# A nanobody against an acyl carrier protein from Tistrella

The target, an acyl carrier protein from Tistrella: MTTTETWQRAISDWIVENYRRRHGGDPGPVDLDTDIIESRILDSLSIMNFVAFLEELVEREIDIAKIDIENMRTIRRIRDGVLGEVA

The starting nanobody: QVQLQESGGGLVQAGGSLRLSCAASGTIPSDAETGWYRQAPGKEREFVAAIYSDGTTDYADSVKGRFTISRDNAKNTVYLQMNSLKPEDTAVYYCAVVHLDYKVMKLNSYWGQGTQVTVSS

Backbone model:
Amino acid sequence: MTTTETWQRAISDWIVENYRRRHGGDPGPVDLDTDIIESRILDSLSIMNFVAFLEELVEREIDIAKIDIENMRTIRRIRDGVLGEVA
Amino acid sequence: QVQLQESGGGLVQAGGSLRLSCAASGTIPSDAETGWYRQAPGKEREFVAAIYSDGTTDYADSVKGRFTISRDNAKNTVYLQMNSLKPEDTAVYYCAVVHLDYKVMKLNSYWGQGTQVTVSS
Repeated sequence: MTTTETWQRAISDWIVENYRRRHGGDPGPVDLDTDIIESRILDSLSIMNFVAFLEELVEREIDIAKIDIENMRTIRRIRDGVLGEVA
Repeated sequence: QVQLQESGGGLVQAGGSLRLSCAASGTIPSDAETGWYRQAPGKEREFVAAIYSDGTTDYADSVKGRFTISRDNAKNTVYLQMNSLKPEDTAVYYCAVVHLDYKVMKLNSYWGQGTQVTVSS
């Protein structure tokens, strides 16, 4: 499994588990293009904790003040933009 | 727009208790959420507890069963009751209020200056 596939799975697992802890049920299908922000799958404080999780996953600091929330709306955008695995 | 003042930190022996307060001034959006974070020297800041706009709560595994977050809306204050304190709980504790403005897709966060908690063995 590639590093990108490992990160993508870890991200998906975190989102689903966070939702279960917060709401007691499943969020429905969460694929690469599900809008996790507009759908309220991640609430505002969950976004803060999610960034902390991403920092641990990639082992570097992520300045959330410099992150465009548009690049956090989907797992695909997080993978390709926020984590810098474009190439 | 929102200012936070933490209080209640101090020196306490292991097994003891402290209650932290986070008093907010200004108007807090009804869908804003409040959390406590902590940072020990030389360590990264870590999540401790949250109280969400719907009143539900969440805790880091390391503090579950020992810490309780609560809110007093009349006083515009969030509390962290810390029981059975351990030396590893020693840190600066920060409260934060977080609000996502969906109209402009902007995450706003407001932080206190922190309060020191020191747990001696």

The site centers on the target's Asp43 and the helix from Ser44 to Asn49, which displays the nonpolar Leu45, Ile47 and Met48. Arg21 and Arg22 form one flank, and Ile37, Arg40 and Ile69 another. The nanobody meets the center with CDR1, CDR3 and framework residues, the arginine pair with CDR2, and the other flank with CDR3.

All structures and binding outcomes here are computed predictions, not measurements. Each mutant is built on and compared with the incumbent, the best design so far. Numbering runs sequentially along each chain, with no antibody scheme.

## Leu107 to Ile and Ser109 to Arg

If we introduce Leu107 to Ile and Ser109 to Arg in CDR3, we see looser predicted binding. Leu107 lies against the target's Ser44, Ile47, Met48, Ile64 and Ile69, whereas Ile107 keeps only Ile69. Arg109 makes new hydrogen bonds to the target's backbone, but the pose shifts. Lost nonpolar contact may outweigh those bonds.

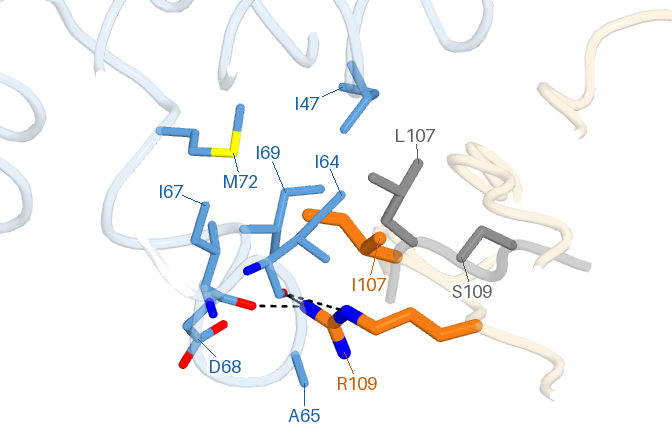
Leu107 to Ile and Ser109 to Arg near the target's Ile47, Ile64 and Ile69, with old side chains gray, new ones orange and target residues blue. Dashes in these pictures mark polar contacts in a single prediction; the text follows the consensus of the predictions, so the two can differ.

## Asp58 to Ser

The predicted call for Asp58 to Ser is essentially no change. This CDR2 position loses its salt bridge to the target's Arg21, while the binder's Asp54 gains one to Arg22, perhaps compensating. The starting design remains the incumbent.

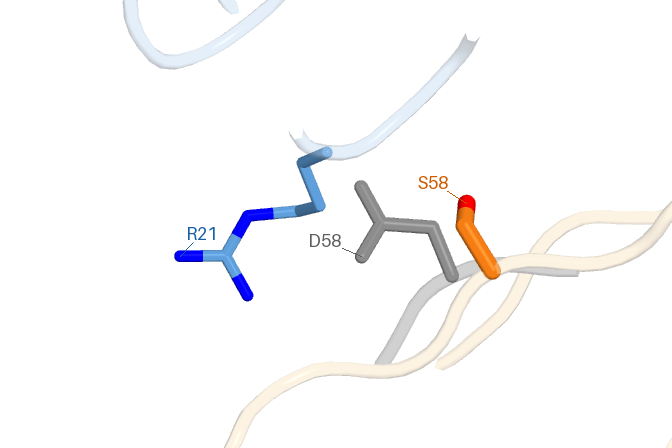
Asp58 to Ser beside the target's Arg21.

## Tyr52 to Pro and Leu100 to Phe

Our model estimates that Tyr52 to Pro with Leu100 to Phe leaves binding about level. Pro52 gives up the tyrosine's contacts with the target's Arg22 and Asp43. In CDR3, Phe100 reaches beyond the target's Ser44 to Ile37, Ile47 and Ile69. Loss and gain may cancel, and neither edit is kept.

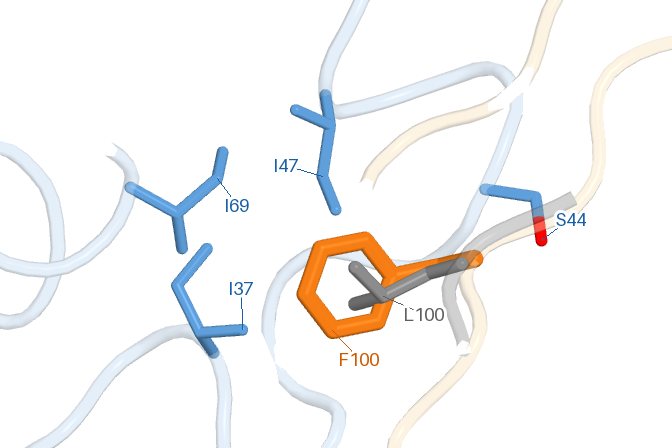
Leu100 to Phe among the target's Ile37, Ser44, Ile47 and Ile69.

## Gly35 to Val and Val98 to Leu

As a result of Gly35 to Val and Val98 to Leu, predicted affinity falls. Val35 presses against the target's Leu45, which glycine only grazes. Leu98 retains contact with the target's Ser44, Leu45 and Met48 but loses the backbone hydrogen bond to Ser44. The binder's Tyr37 also loses its bond to the target's Asn49, suggesting central crowding.

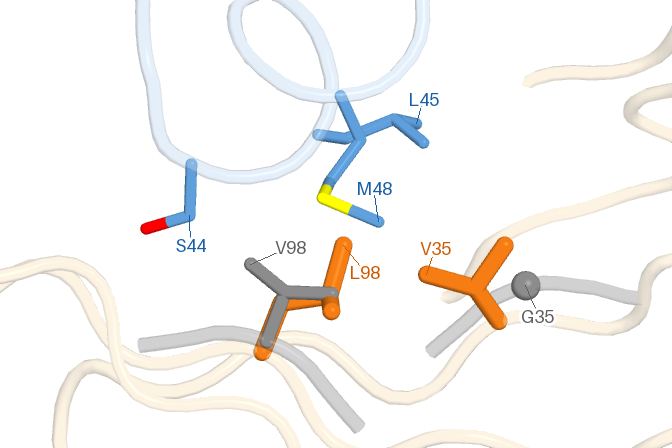
Gly35 to Val and Val98 to Leu around the target's Ser44, Leu45 and Met48.

## Glu33 to Asp

The thing to know about Glu33 to Asp is that it strengthens the predicted interaction. This CDR1 residue keeps its hydrogen bond to the target's Leu45 backbone and loses those to Ser44. It stays near the like-charged Asp43 of the target but no longer rests against it. The shorter acid may fit the start of the helix better, where exposed backbone NH groups welcome a carboxylate. This mutant becomes the incumbent.

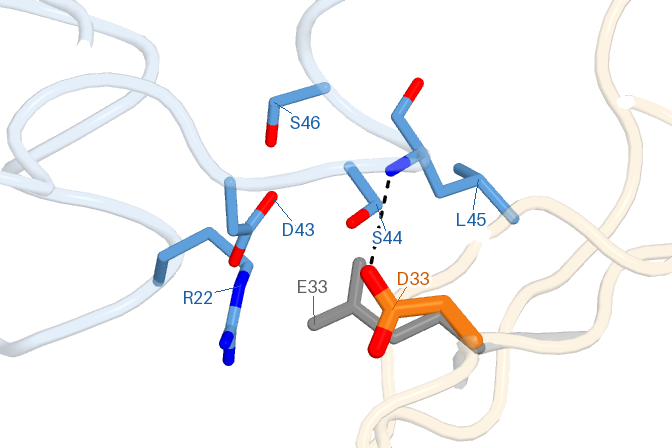
Glu33 to Asp beside the target's Asp43, Ser44 and Leu45.

## Asp33 to Val and Gly35 to Phe

If we introduce Asp33 to Val and Gly35 to Phe, we see far looser predicted binding. Valine's side chain cannot hydrogen-bond to the target's Leu45 backbone. Phe35 meets the target's Met48, but the pose shifts and framework contacts with Asn49 vanish. Lost polarity, added bulk or both may be responsible.

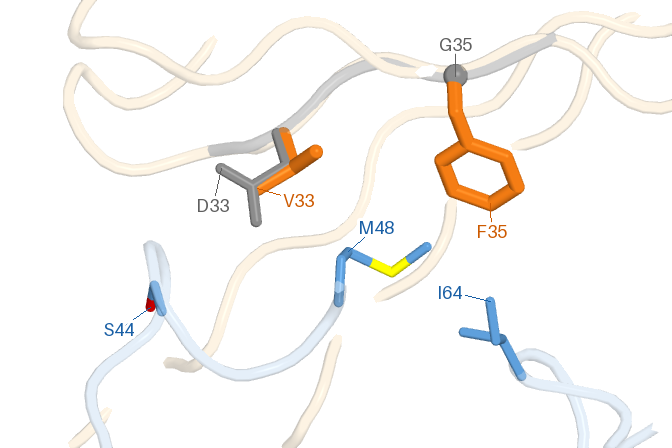
Asp33 to Val and Gly35 to Phe near the target's Ser44 and Met48, with the old binder laid onto the new pose.

## Gly35 to Asp

The predicted call for Gly35 to Asp is a large loss. The model cannot place this mutant reliably, so its contacts are unknown. A charge beside the target's nonpolar Leu45 is plausibly costly, and the earlier mutants hint that any side chain here is intrusive.

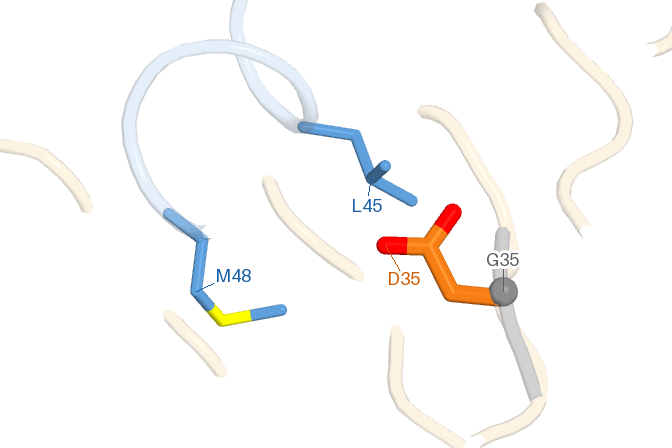
Gly35 to Asp near the target's Leu45 and Met48, laid onto the incumbent's pose.

## Asp33 to Asn and Thr34 to Ile

Our model estimates that Asp33 to Asn with Thr34 to Ile diminishes binding. Asn33 bonds to the target's Ser44 and Leu45 backbone, while position 34 merely brushes the target before and after. The pose shifts, and the binder's Tyr37 loses the target's Asn49. Backbone bonding alone seems insufficient, though the edits cannot be separated.

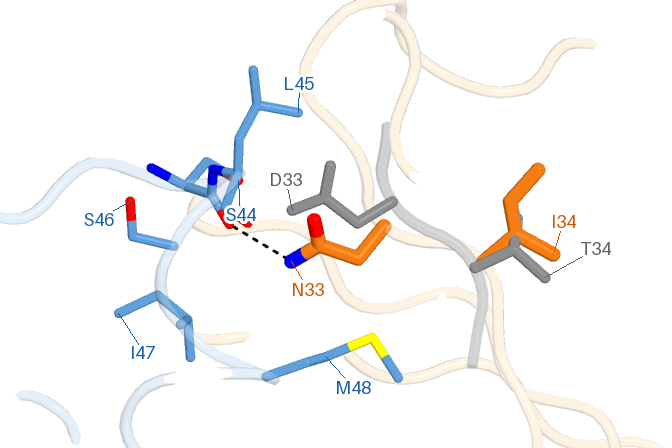
Asp33 to Asn and Thr34 to Ile along the target's Ser44 to Met48, with the old binder laid onto the new pose.

## Val98 to Phe and Leu107 to Tyr

As a result of Val98 to Phe and Leu107 to Tyr, predicted affinity rises. Phe98 covers the target's Ser44, Leu45 and Met48 and restores the backbone bond to Ser44 that lapsed with Glu33 to Asp. Tyr107 retains leucine's contacts with the target's Ser44, Ile47 and Ile69, adding hydrogen bonds to the Ser44 and Met48 backbone. Broad rings appear to suit this helix face. The pair shares the credit and enters the incumbent.

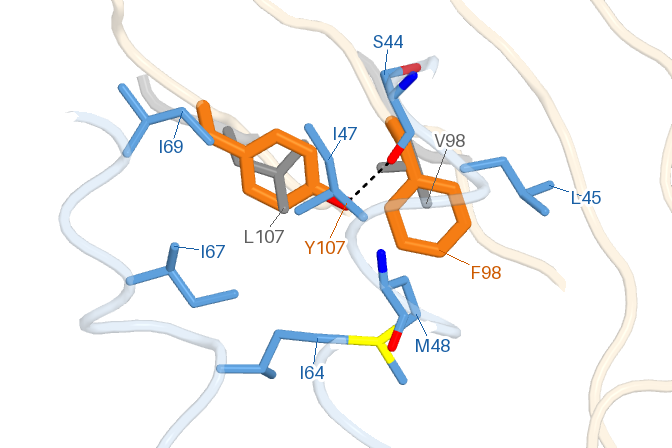
Val98 to Phe and Leu107 to Tyr against the target's Ser44, Leu45, Ile47, Met48 and Ile69.

## Tyr107 to Asn

The thing to know about Tyr107 to Asn is that it greatly weakens the predicted interaction. Asparagine still bonds to the target's Ser44 backbone and touches Ile47, but loses Ile69 and the Met48 backbone bond. The position apparently needs tyrosine's reach and nonpolar surface.

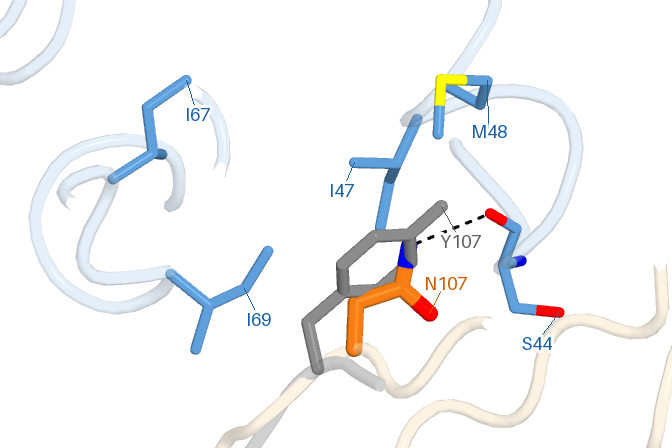
Tyr107 to Asn among the target's Ser44, Ile47, Met48 and Ile69.

## Asp33 to Thr and Asp58 to His

If we introduce Asp33 to Thr and Asp58 to His, we see looser predicted binding. Thr33 loses the hydrogen bonds to the target's Ser44 and Leu45. His58 trades the salt bridge with the target's Arg21 for contact with Arg22. Since that bridge was dispensable earlier, position 33 is the likelier cause.

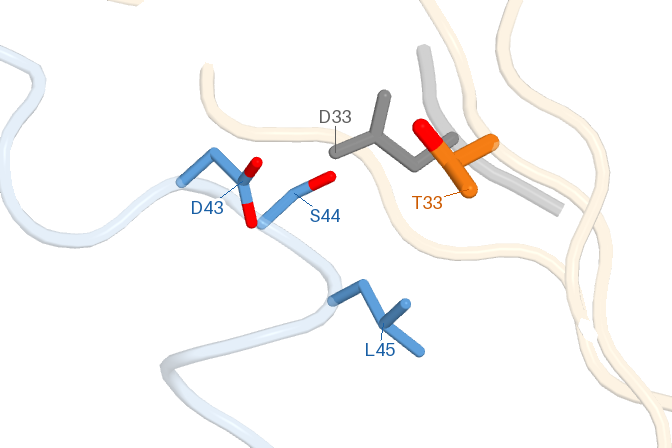
Asp33 to Thr beside the target's Asp43, Ser44 and Leu45.

## Ala50 to Gly and Tyr102 to Arg

The predicted call for Ala50 to Gly with Tyr102 to Arg is little change. Gly50 in CDR2 all but loses the target's Leu45. Tyr102 in CDR3 lies across the target's Ile37, Glu38 and Arg40, whereas Arg102 bonds to the Ile37 backbone and meets the like-charged Arg40. The new bond may offset the costs, and the incumbent stands.

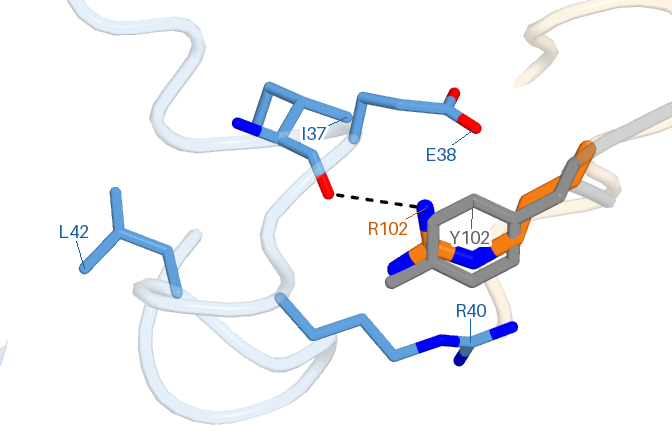
Tyr102 to Arg near the target's Ile37, Glu38 and Arg40.

## Ala50 to Phe

Our model estimates that Ala50 to Phe sharply diminishes binding. The ring touches the target's Leu45, as alanine does, but the binder's Tyr37 and Phe47 lose the target's Asn49, and Asp33 loses its bond to the Ser44 backbone. The extra bulk probably props the surfaces apart.

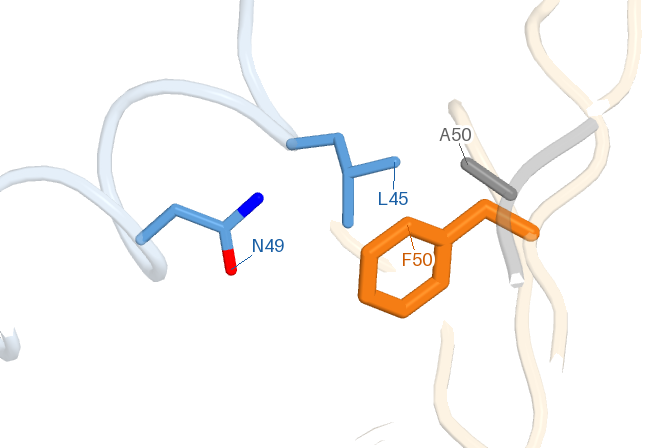
Ala50 to Phe near the target's Leu45 and Asn49.

## Asp54 to Leu

As a result of Asp54 to Leu, predicted affinity falls. The CDR2 salt bridge to the target's Arg22 disappears, and leucine finds no lasting contact. Charge pairing seems to matter here.

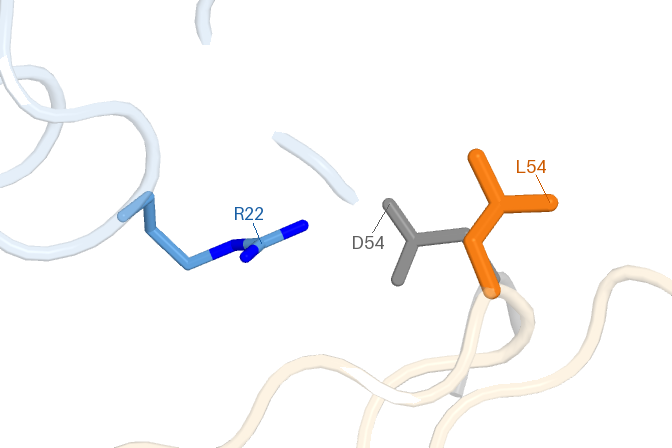
Asp54 to Leu beside the target's Arg22.

## Asp58 to Trp and Tyr102 to Gln

The thing to know about Asp58 to Trp with Tyr102 to Gln is that it greatly weakens the predicted interaction. Trp58 touches the target's Arg21 without a salt bridge, and Gln102 exchanges tyrosine's broad contact for a bond to the target's Ile37 backbone. The binder's Asp33 also loses its bonds to the target's backbone, so the disturbance seems to reach the center.

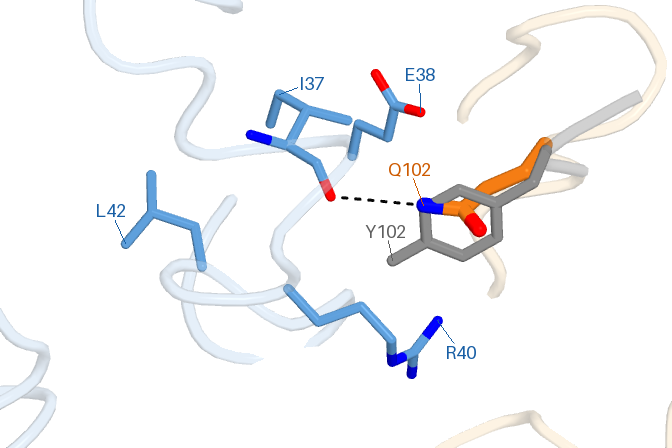
Tyr102 to Gln near the target's Ile37, Glu38 and Arg40.

## Tyr59 to Phe

If we introduce Tyr59 to Phe, we see steady predicted binding. Neither ring engages the target consistently, so the hydroxyl likely matters little. The edit is not kept.

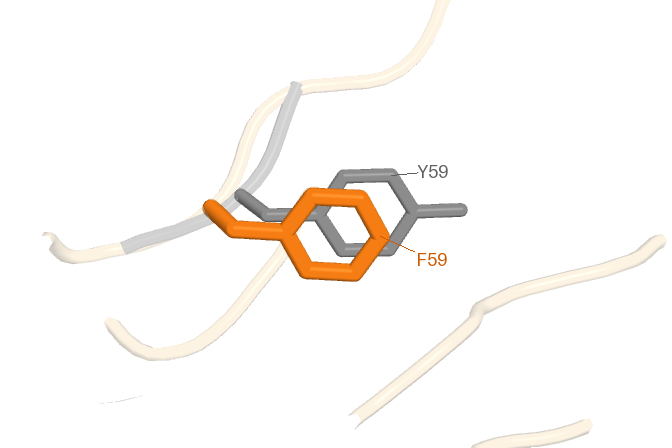
Tyr59 to Phe, with no target residue close enough to draw.

## Ala50 to Met and Asp58 to Trp

The predicted call for Ala50 to Met with Asp58 to Trp is a large loss. No dependable pose emerges. Both edits add bulk, beside the target's Leu45 and Arg21 respectively, and earlier results make either a suspect.

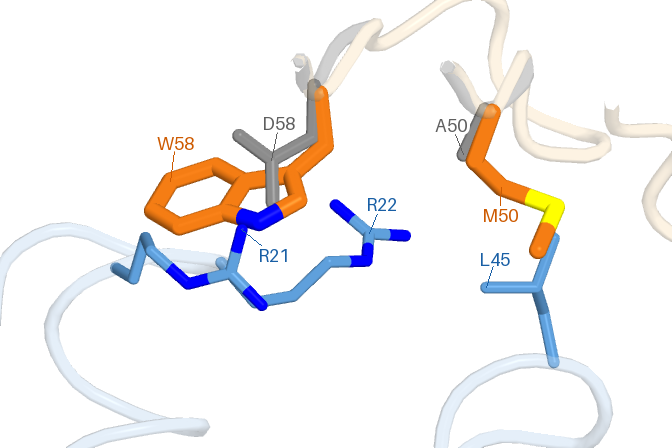
Ala50 to Met and Asp58 to Trp near the target's Arg21, Arg22 and Leu45, laid onto the incumbent's pose.

## The resulting design

The best design carries Glu33 to Asp, Val98 to Phe and Leu107 to Tyr. Its predicted binding is far better than the start's, with moderate confidence in the modelled interface.

Its sequence: QVQLQESGGGLVQAGGSLRLSCAASGTIPSDADTGWYRQAPGKEREFVAAIYSDGTTDYADSVKGRFTISRDNAKNTVYLQMNSLKPEDTAVYYCAVFHLDYKVMKYNSYWGQGTQVTVSS

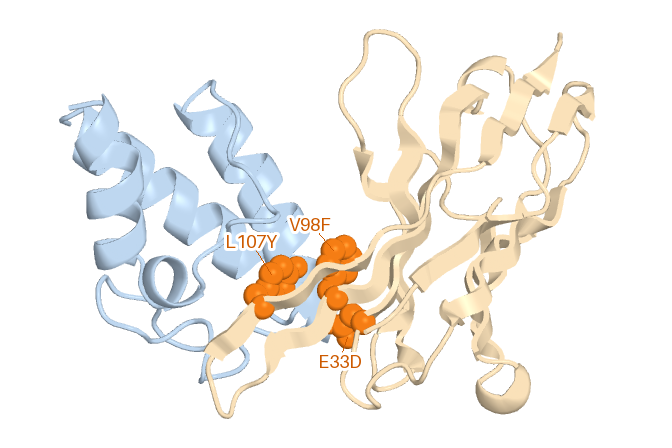
The whole complex, with the target pale blue, the binder pale orange and the changed side chains as orange spheres.

## What this target wants

The predictions favor a close fit around the target's helix from Ser44 to Asn49. The binder's Asp33 supplies a short acid for the helix's start, while Phe98 and Tyr107 cover its nonpolar face, with Tyr107 also bonding to the backbone and reaching the target's Ile69. Framework Tyr37 and Phe47 hold the target's Asn49, a grip lost in several weaker mutants. On the flank, the binder's Asp54 is favored opposite the target's Arg22.

Near the target's Leu45, the predictions favor staying small, with glycine at binder position 35 and alanine at 50. They disfavor bulk or charge at 35, bulk at 50 and a small polar residue at 107. Less certainly, because other edits came along, they also disfavor a neutral residue at 33 and tryptophan at 58.